Target, a CRM domain-containing protein from Desulfurococcaceae: MRKKERKVGEVLSEPARVRLGKNGINENVLNEIKRHLDEEKIIKVKVLKSLIKMGYEVNQVAEEVASALNAEIIDVRGHTFTLRSKPKRS

Starting antibody Fv (heavy chain H: and light chain L:, each numbered sequentially): VH: QVQLQQWGAGLLKPSETLSLTCGVYGESVRRSLRSWVRQPPGKRLEWIGEINLKGNPTYHPSLKSRVTISLDMSKNQFSLNLTSVTAADTAVYFCARSDLFIGMALDPWGQGTLVTVSS VL: DIQMTQSPSFVSASVGDRVTITCRASQGIPNNLAWYQQKPGKAPKLVIYAASKLASGVPSRFSGSGSGTEFTLTISSLQPEDFATYYCQHFDGLYSFGQGTKLEIK

This is the structural model for those sequences.
Amino acid sequence: MRKKERKVGEVLSEPARVRLGKNGINENVLNEIKRHLDEEKIIKVKVLKSLIKMGYEVNQVAEEVASALNAEIIDVRGHTFTLRSKPKRS
Amino acid sequence: QVQLQQWGAGLLKPSETLSLTCGVYGESVRRSLRSWVRQPPGKRLEWIGEINLKGNPTYHPSLKSRVTISLDMSKNQFSLNLTSVTAADTAVYFCARSDLFIGMALDPWGQGTLVTVSS
Amino acid sequence: DIQMTQSPSFVSASVGDRVTITCRASQGIPNNLAWYQQKPGKAPKLVIYAASKLASGVPSRFSGSGSGTEFTLTISSLQPEDFATYYCQHFDGLYSFGQGTKLEIK
Repeated sequence: MRKKERKVGEVLSEPARVRLGKNGINENVLNEIKRHLDEEKIIKVKVLKSLIKMGYEVNQVAEEVASALNAEIIDVRGHTFTLRSKPKRS
Repeated sequence: QVQLQQWGAGLLKPSETLSLTCGVYGESVRRSLRSWVRQPPGKRLEWIGEINLKGNPTYHPSLKSRVTISLDMSKNQFSLNLTSVTAADTAVYFCARSDLFIGMALDPWGQGTLVTVSS
Repeated sequence: DIQMTQSPSFVSASVGDRVTITCRASQGIPNNLAWYQQKPGKAPKLVIYAASKLASGVPSRFSGSGSGTEFTLTISSLQPEDFATYYCQHFDGLYSFGQGTKLEIK
């Protein structure tokens, strides 16, 4: 049974569920994010300082992750971004 | 699709400076980290260093005192300088892109440049 | 430093054979292990990333598996174009390559 859909305000006030670091973004990380999106519809992701120090911008990372997962970016602040699953027909 | 092409002088005398350039096509040179890797004849691949999106390099400790990697944003290129070469620096040199979305694997690579240091 | 050791160093095989190459890390690593194919006079080409994922344009006869300290590359039905040297690679802020496995035609 899936957990009830979370409100945006609750997710934005909580710690990020997934952290992106120096080992890069691969299918395992993307699948973890997608699992959270499928179950709770919203996920907050943190971009670790190790990526920021390399010169990656949080917006850039958010756009690429959202595109890969066909998800909507609903917030970008500090070193985090929040994704929401797009509506489905069913 | 991203492509890398590299150039530079392939024959050096001892004590000279190796200088190679890698052109980046299909994206900005600042989009990803850029690496240099070398391969001595018959030996394994050896990572030299990289330069990040801000233009800050990281070098392998064994080469740090002699190596410089730089970005040229206006030409969309990055370069390798290795000073005080010896015969031990004879190798094929490759530029490569470190790709965040494939776990920092190296893809694509440049075509390679054989650098020979005469004895 | 994490050392990457490949075995075997050399494989002699025929077209159609199944070949398995092993890469061992000196300590446990995340699944950010890659495999490269290199033919003489050419640049390495990415075959597998994240231990098990096919790179773009790589035939499905290639597969990767493993975790922790032991990783494998398998070619299920060897083709003439697969004869090459294969390298594993790990990244943890520095890049470390295995010594290579040369795959030759019998």

All structures and binding effects described here come from computation rather than measurement.

## Variant 1: CDR-H3

Modelled with the target, the variant carrying H:L100->I, H:F101->I, H:G103->F and H:M104->S appears to be a much weaker binder. In the starting design, the initial template, H:L100 packs against target G24, I25, L51 and Y56 and shares a backbone hydrogen bond with I25, while H:F101 contacts target I25 and E64. The variant has no reliable pose, so the loss cannot be traced to one change.

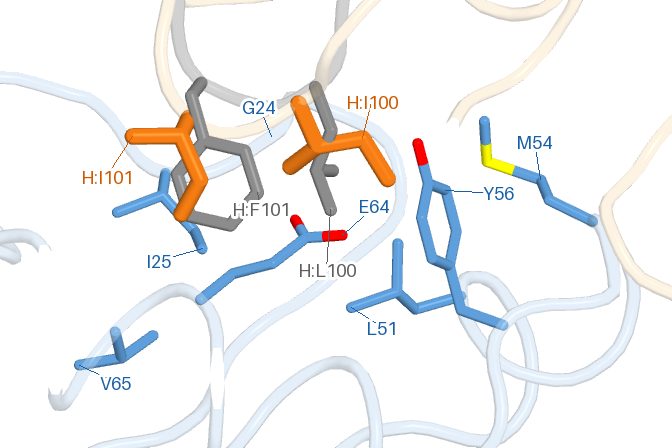
H:L100->I and H:F101->I, with old side chains gray, new ones orange and target residues, including I25, L51, Y56 and E64, blue. Throughout, dashed lines are the polar contacts of just the one model drawn; only those that persist from model to model count as bonds in the text.

## Variant 2: CDR-H2, CDR-H3 and CDR-L1

With H:N52->S, H:L53->T, H:I102->L and L:N31->D, predicted binding goes down. In the template, H:N52, H:L53 and H:I102 hydrogen-bond to the target backbone at K53, M54 and I25, respectively, whereas L:N31 has no steady contact. The variant cannot be placed confidently, leaving the fate of these bonds unknown.

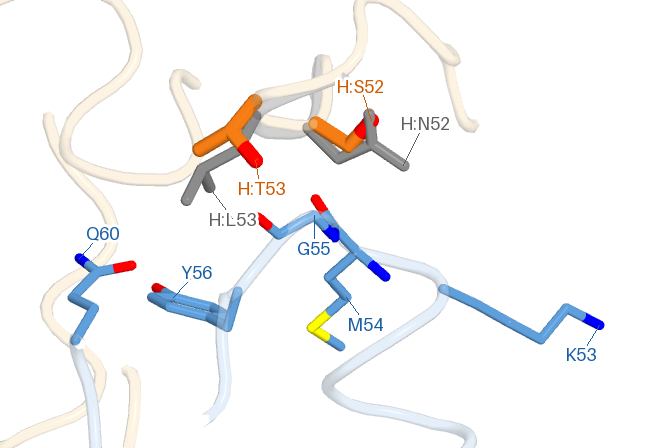
H:L53->T and H:N52->S, overlaid on the template pose, with target K53, M54, G55 and Y56.

## Variant 3: CDR-H2

Checked in silico, H:L53->F looks like a large downgrade. The leucine lies against the target's G55–Y56 loop and makes a backbone hydrogen bond with target M54. A rigid aromatic ring may fit poorly here, although no dependable pose is available to confirm this.

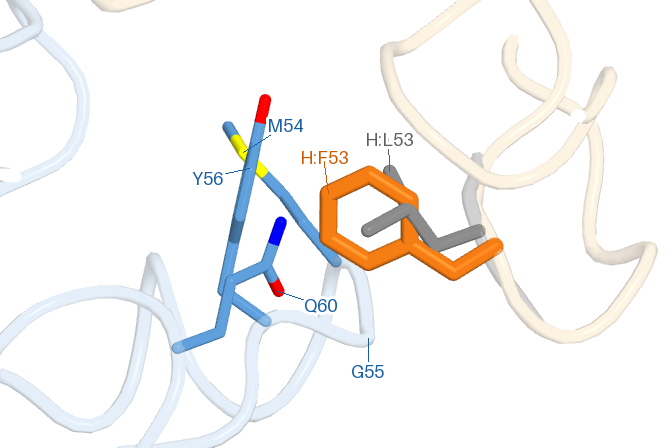
H:L53->F, overlaid on the template pose, with target M54, G55, Y56 and Q60.

## Variant 4: CDR-L2

Compared with the template, L:K53->F is predicted to enhance affinity. Lysine packs only against target E27, whereas phenylalanine covers both E27 and N28, plausibly because its flat ring offers this helix a broader surface. Elsewhere, L:D92 gains a salt bridge with target K22. This variant becomes the template.

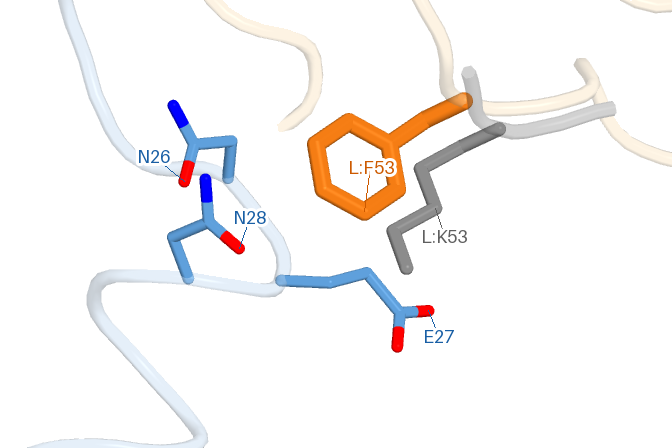
L:K53->F with target N26, E27 and N28.

## Variant 5: CDR-H2, CDR-H3 and CDR-L1

The variant combining H:K54->R, H:L100->F, H:I102->Y and L:P30->R is modelled as a weaker binder. H:R54 adds hydrogen bonds to the backbone of target I52 and K53, and H:F100 adds target V61 to the leucine's contacts. The other two positions remain marginal. Unchanged H:M104 loses its packing against target M54, but the contacts, mostly gains, do not readily explain the decline.

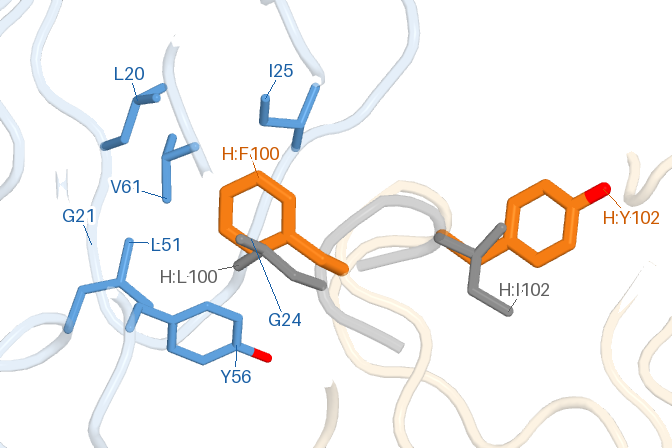
H:L100->F and H:I102->Y with target G24, I25, L51, Y56 and V61.

## Variant 6: the light-chain CDRs

Making L:N32->F, L:A50->L, L:F53->S and L:F91->V lowers predicted binding. L:F32 cannot form the asparagine's hydrogen bond to target N23, and the small L:S53 gives up packing against target E27 and N28. L:L50 still contacts target N26, while L:V91 loses a faint contact with target K22.

Elsewhere, H:G103 loses its backbone bond to target I25, and H:D99 approaches the like-charged target E64. Together these effects may outweigh new hydrogen bonds from H:D99 and H:L100 to target Y56.

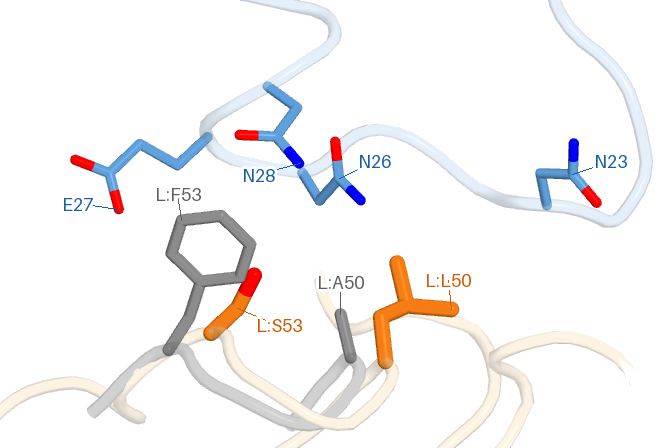
L:F53->S and L:A50->L with target N23, N26, E27 and N28.

## Variant 7: CDR-H3

In silico, H:I102->Y with H:M104->F looks about neutral. Methionine packs against target M54, whereas H:F104 spans target K22, N23, G24, L51, M54 and Y56. H:Y102, like isoleucine, only grazes target I25.

H:D99 and H:L100 gain hydrogen bonds to target Y56, but other shifts may offset the gains. H:D99 again nears target E64, H:L33 loses its packing against target M54, and L:N32 loses its bond to target N23. The template is unchanged.

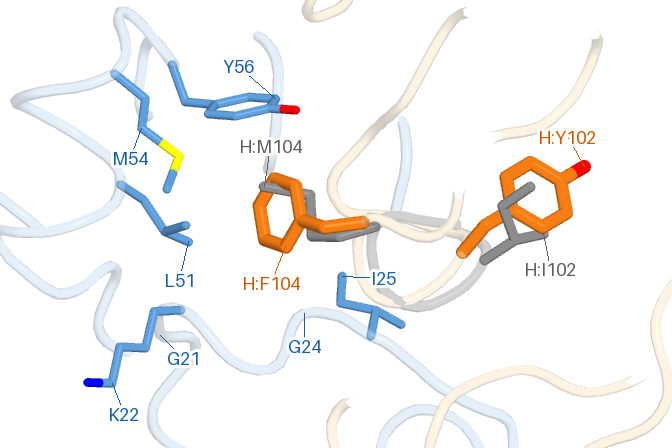
H:M104->F and H:I102->Y with target K22, G24, I25, L51, M54 and Y56.

## Variant 8: CDR-H3 and CDR-L3

H:I102->Y together with L:L94->K is predicted to raise affinity. Their own contacts do not explain this: H:Y102 still only brushes target I25, and neither L:L94 nor L:K94 steadily touches the target. The effect may be indirect, since H:R31 gains packing and a backbone hydrogen bond with target Q60 and H:F101 reaches target L30, although L:D92 loses its salt bridge. Both changes enter the template.

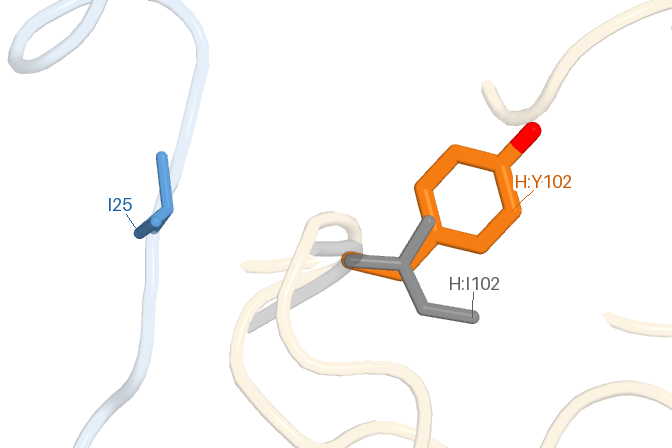
H:I102->Y with target I25.

## Variant 9: CDR-H3

Modelled in complex, the variant with H:S98->T, H:F101->W, H:Y102->M and H:G103->N seems to bind about as well as the template. H:W101 keeps the phenylalanine's packing and adds a hydrogen bond to target E64. H:M102 gains a backbone bond with target I25, H:N103 adds bonds to target N23 and N26, and H:T98 makes no steady contact.

Meanwhile, H:R31 loses its bond to target Q60 and L:Y49 its packing against target N26. The new bonds may merely repay these losses and the cost of removing water from polar groups. None of the changes is kept.

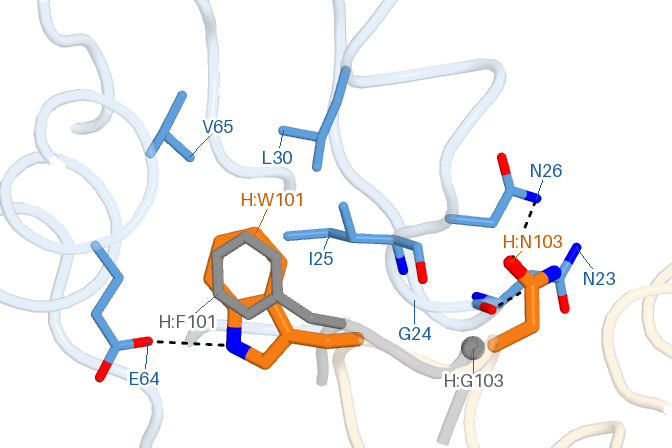
H:F101->W and H:G103->N with target N23, I25, N26, L30, E64 and V65.

## Variant 10: the heavy-chain CDRs

With H:R31->S, H:L33->Y, H:L53->F and H:Y102->F, predicted binding falls sharply. In the template, H:R31 forms a salt bridge with target E64, which serine cannot make, and H:L33 rests against target M54 and Y56. No reliable pose emerges. H:L53->F, unfavorable alone in variant 3, is a likely contributor.

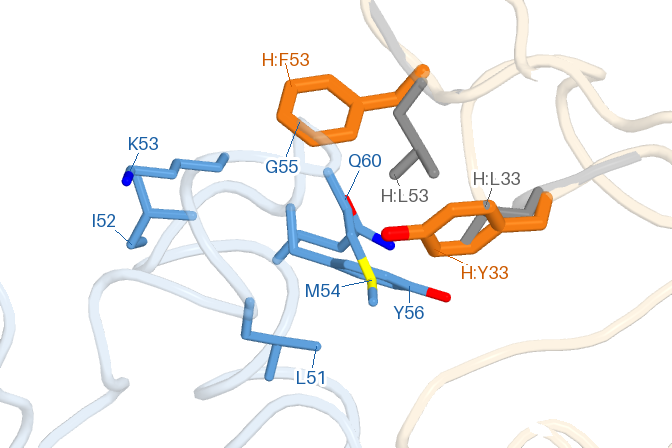
H:L53->F and H:L33->Y, overlaid on the template pose, with target L51 through Y56 and Q60.

## Variant 11: CDR-H3 and CDR-L3

Evaluated computationally, the set H:S98->E, H:D99->S, H:M104->F and L:F91->Y looks like an upgrade. H:F104 keeps the methionine's contacts with target N23, G24 and M54 and adds K22, L51 and Y56. H:E98 only skims target Y56, H:S99 has no steady contact, and L:Y91 gives up packing against target M54. Elsewhere, H:F101 reaches target A68 and L:Y49 bonds to the backbone of target E27, while L:N32 and L:A50 lose packing.

In variant 7, H:F104 was accompanied by H:D99 approaching target E64, so removing that aspartate may avoid a repulsion, although no variant isolates this. All four changes enter the template.

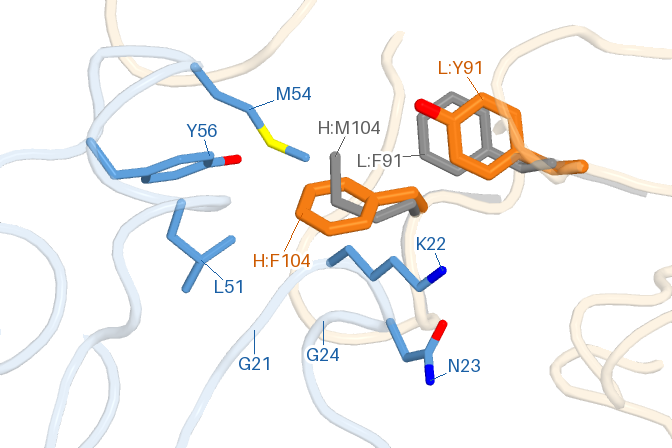
H:M104->F and L:F91->Y with target K22, N23, G24, L51, M54 and Y56.

## Variant 12: CDR-H3 and CDR-L2

Relative to the template, H:F101->R with L:F53->Y is predicted to reduce affinity. H:F101 lies on a largely hydrophobic patch formed by target I25, L30, E64, V65 and A68. Arginine leaves it for a salt bridge with target E27, and H:R31 loses its own bridge to target E64. L:Y53 keeps target E27 but exchanges packing against N26 and N28 for a hydrogen bond to N28. The new polar contacts apparently do not replace the lost packing.

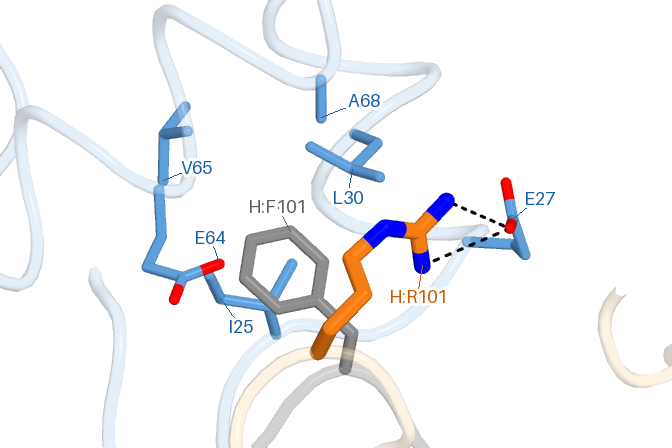
H:F101->R with target I25, E27, L30, E64, V65 and A68.

## Variant 13: CDR-L2

The reversion L:F53->K gives a much weaker binder in the model. The ring's packing across target N26, E27 and N28 is replaced by a hydrogen bond to N28. H:G103 and L:Y49 also lose their bonds to the backbone of target I25 and E27, respectively. This agrees with variant 4 and suggests that the ring helps seat the neighboring contacts.

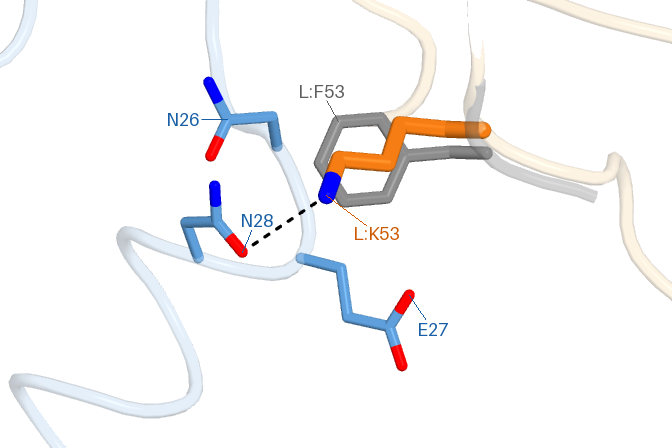
L:F53->K with target N26, E27 and N28.

## Variant 14: CDR-H3

When H:L100->R is introduced, predicted binding drops steeply. Arginine retains the backbone bond to target I25 and the packing against I25 and Y56, loses G24, and adds a salt bridge with E64. However, H:F101 loses packing against target L30 and E64, and H:R31 loses its bond to target Q60. A long, charged side chain probably disturbs this hydrophobic region more than the bridge can repay.

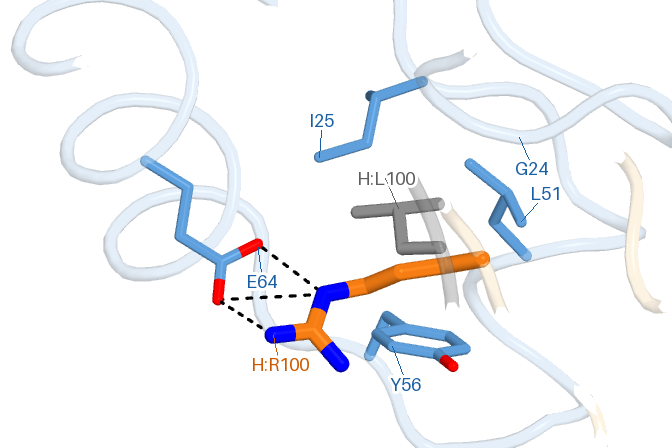
H:L100->R with target G24, I25, L51, Y56 and E64.

## Variant 15: CDR-H1 and CDR-L1

In silico, H:L33->W with L:N32->Y looks like a major downgrade. In the template, H:L33 touches target M54 and L:N32 hydrogen-bonds to target N23. Larger rings may crowd either site, but the variant's placement is too uncertain to tell.

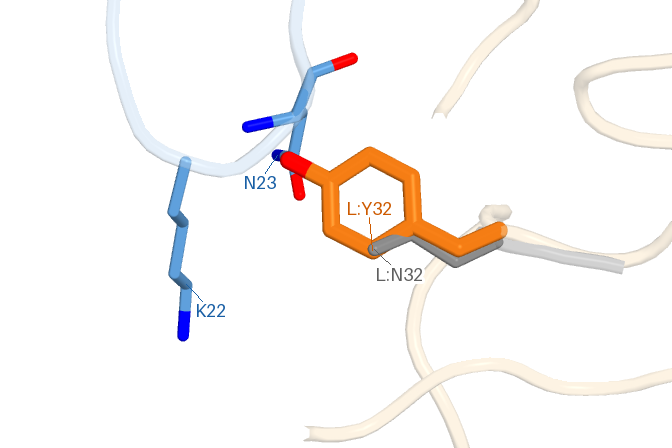
L:N32->Y, overlaid on the template pose, with target K22 and N23.

## Variant 16: CDR-H3

H:F104->S is predicted to reduce affinity greatly. Phenylalanine bridges the target's K22–G24 loop and its L51, M54 and Y56 cluster, whereas serine scarcely reaches K22 and M54. H:F101 also loses target V65 and H:G103 its backbone bond to target I25, although H:L33 regains target Y56. The site seems to need nonpolar bulk, which phenylalanine and methionine both supply.

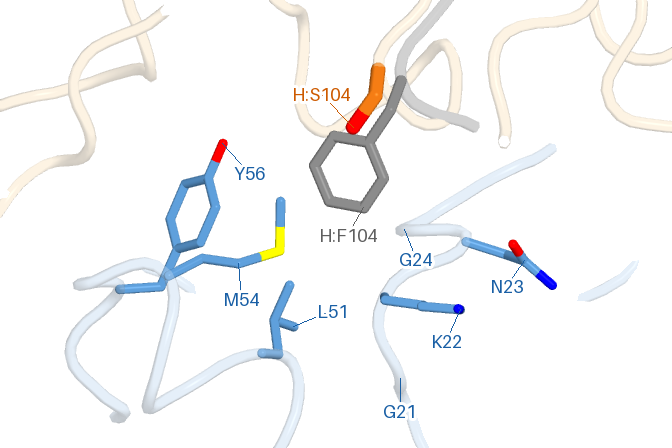
H:F104->S with target K22, N23, G24, L51, M54 and Y56.

## Variant 17: CDR-H1 and the light-chain framework

The variant with H:R31->N and L:Y49->G appears to bind more weakly in the modelled complex. H:N31 keeps the backbone bond to target Q60 but loses the packing there and the salt bridge with E64. L:G49 loses the tyrosine's packing against target N26 and its bond to the E27 backbone. H:F104 and L:F53 also lose target K22 and N28, respectively. Either change could account for the decline.

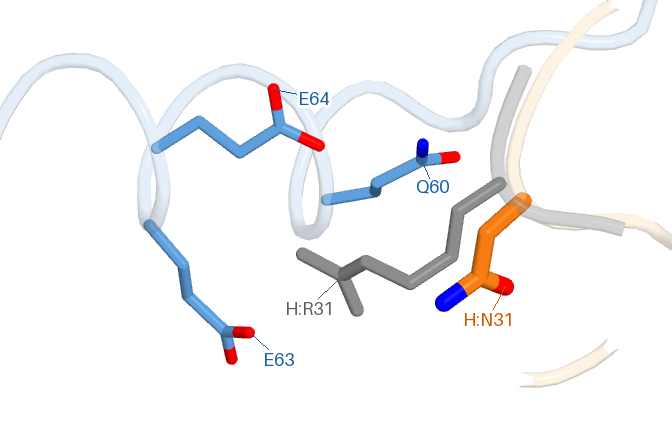
H:R31->N with target Q60, E63 and E64.

## Final design

The best design is variant 11, which is predicted to bind far better than the start and has a confidently modelled interface. It carries H:S98->E, H:D99->S, H:I102->Y, H:M104->F, L:K53->F, L:F91->Y and L:L94->K.

Final sequence: VH: QVQLQQWGAGLLKPSETLSLTCGVYGESVRRSLRSWVRQPPGKRLEWIGEINLKGNPTYHPSLKSRVTISLDMSKNQFSLNLTSVTAADTAVYFCARESLFYGFALDPWGQGTLVTVSS VL: DIQMTQSPSFVSASVGDRVTITCRASQGIPNNLAWYQQKPGKAPKLVIYAASFLASGVPSRFSGSGSGTEFTLTISSLQPEDFATYYCQHYDGKYSFGQGTKLEIK

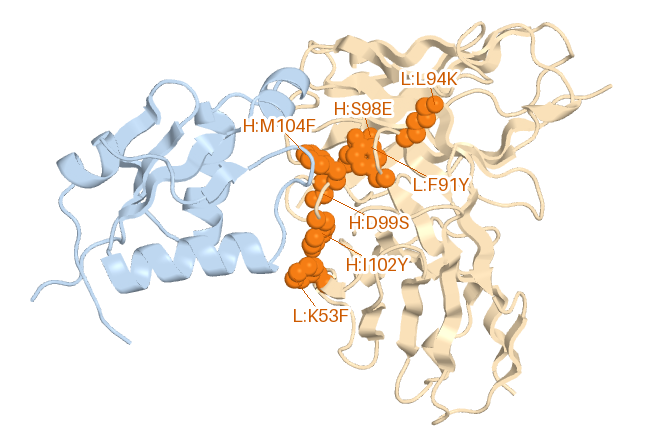
The final complex, with the target pale blue, the binder pale orange and side chains that differ from the start as orange spheres.

## What the target wants from a binder

The predictions favor a hydrophobic CDR-H3 anchored to target I25 by backbone hydrogen bonds from H:L100 and H:G103. Leucine suits H:100, an aromatic ring at H:101 covers the patch around target L30 and V65, and a bulky nonpolar residue at H:104 fills the space between the target's K22–G24 loop and M54. On the light chain, phenylalanine at L:53, against target N26–N28, is supported by single changes in both directions.

Around this core, the predictions favor leucine at H:53 beside target G55 and Y56. With less certainty, because these were changed only in combination, they also favor keeping H:R31 for its salt bridge to target E64, and L:N32 and L:Y49 for their hydrogen bonds.

They disfavor arginine at H:100 and probably H:101, lysine at L:53, serine at H:104, phenylalanine at H:53, and possibly large rings at H:33 and L:32. An added salt bridge or hydrogen bond does not improve predicted binding in these variants when it costs core packing.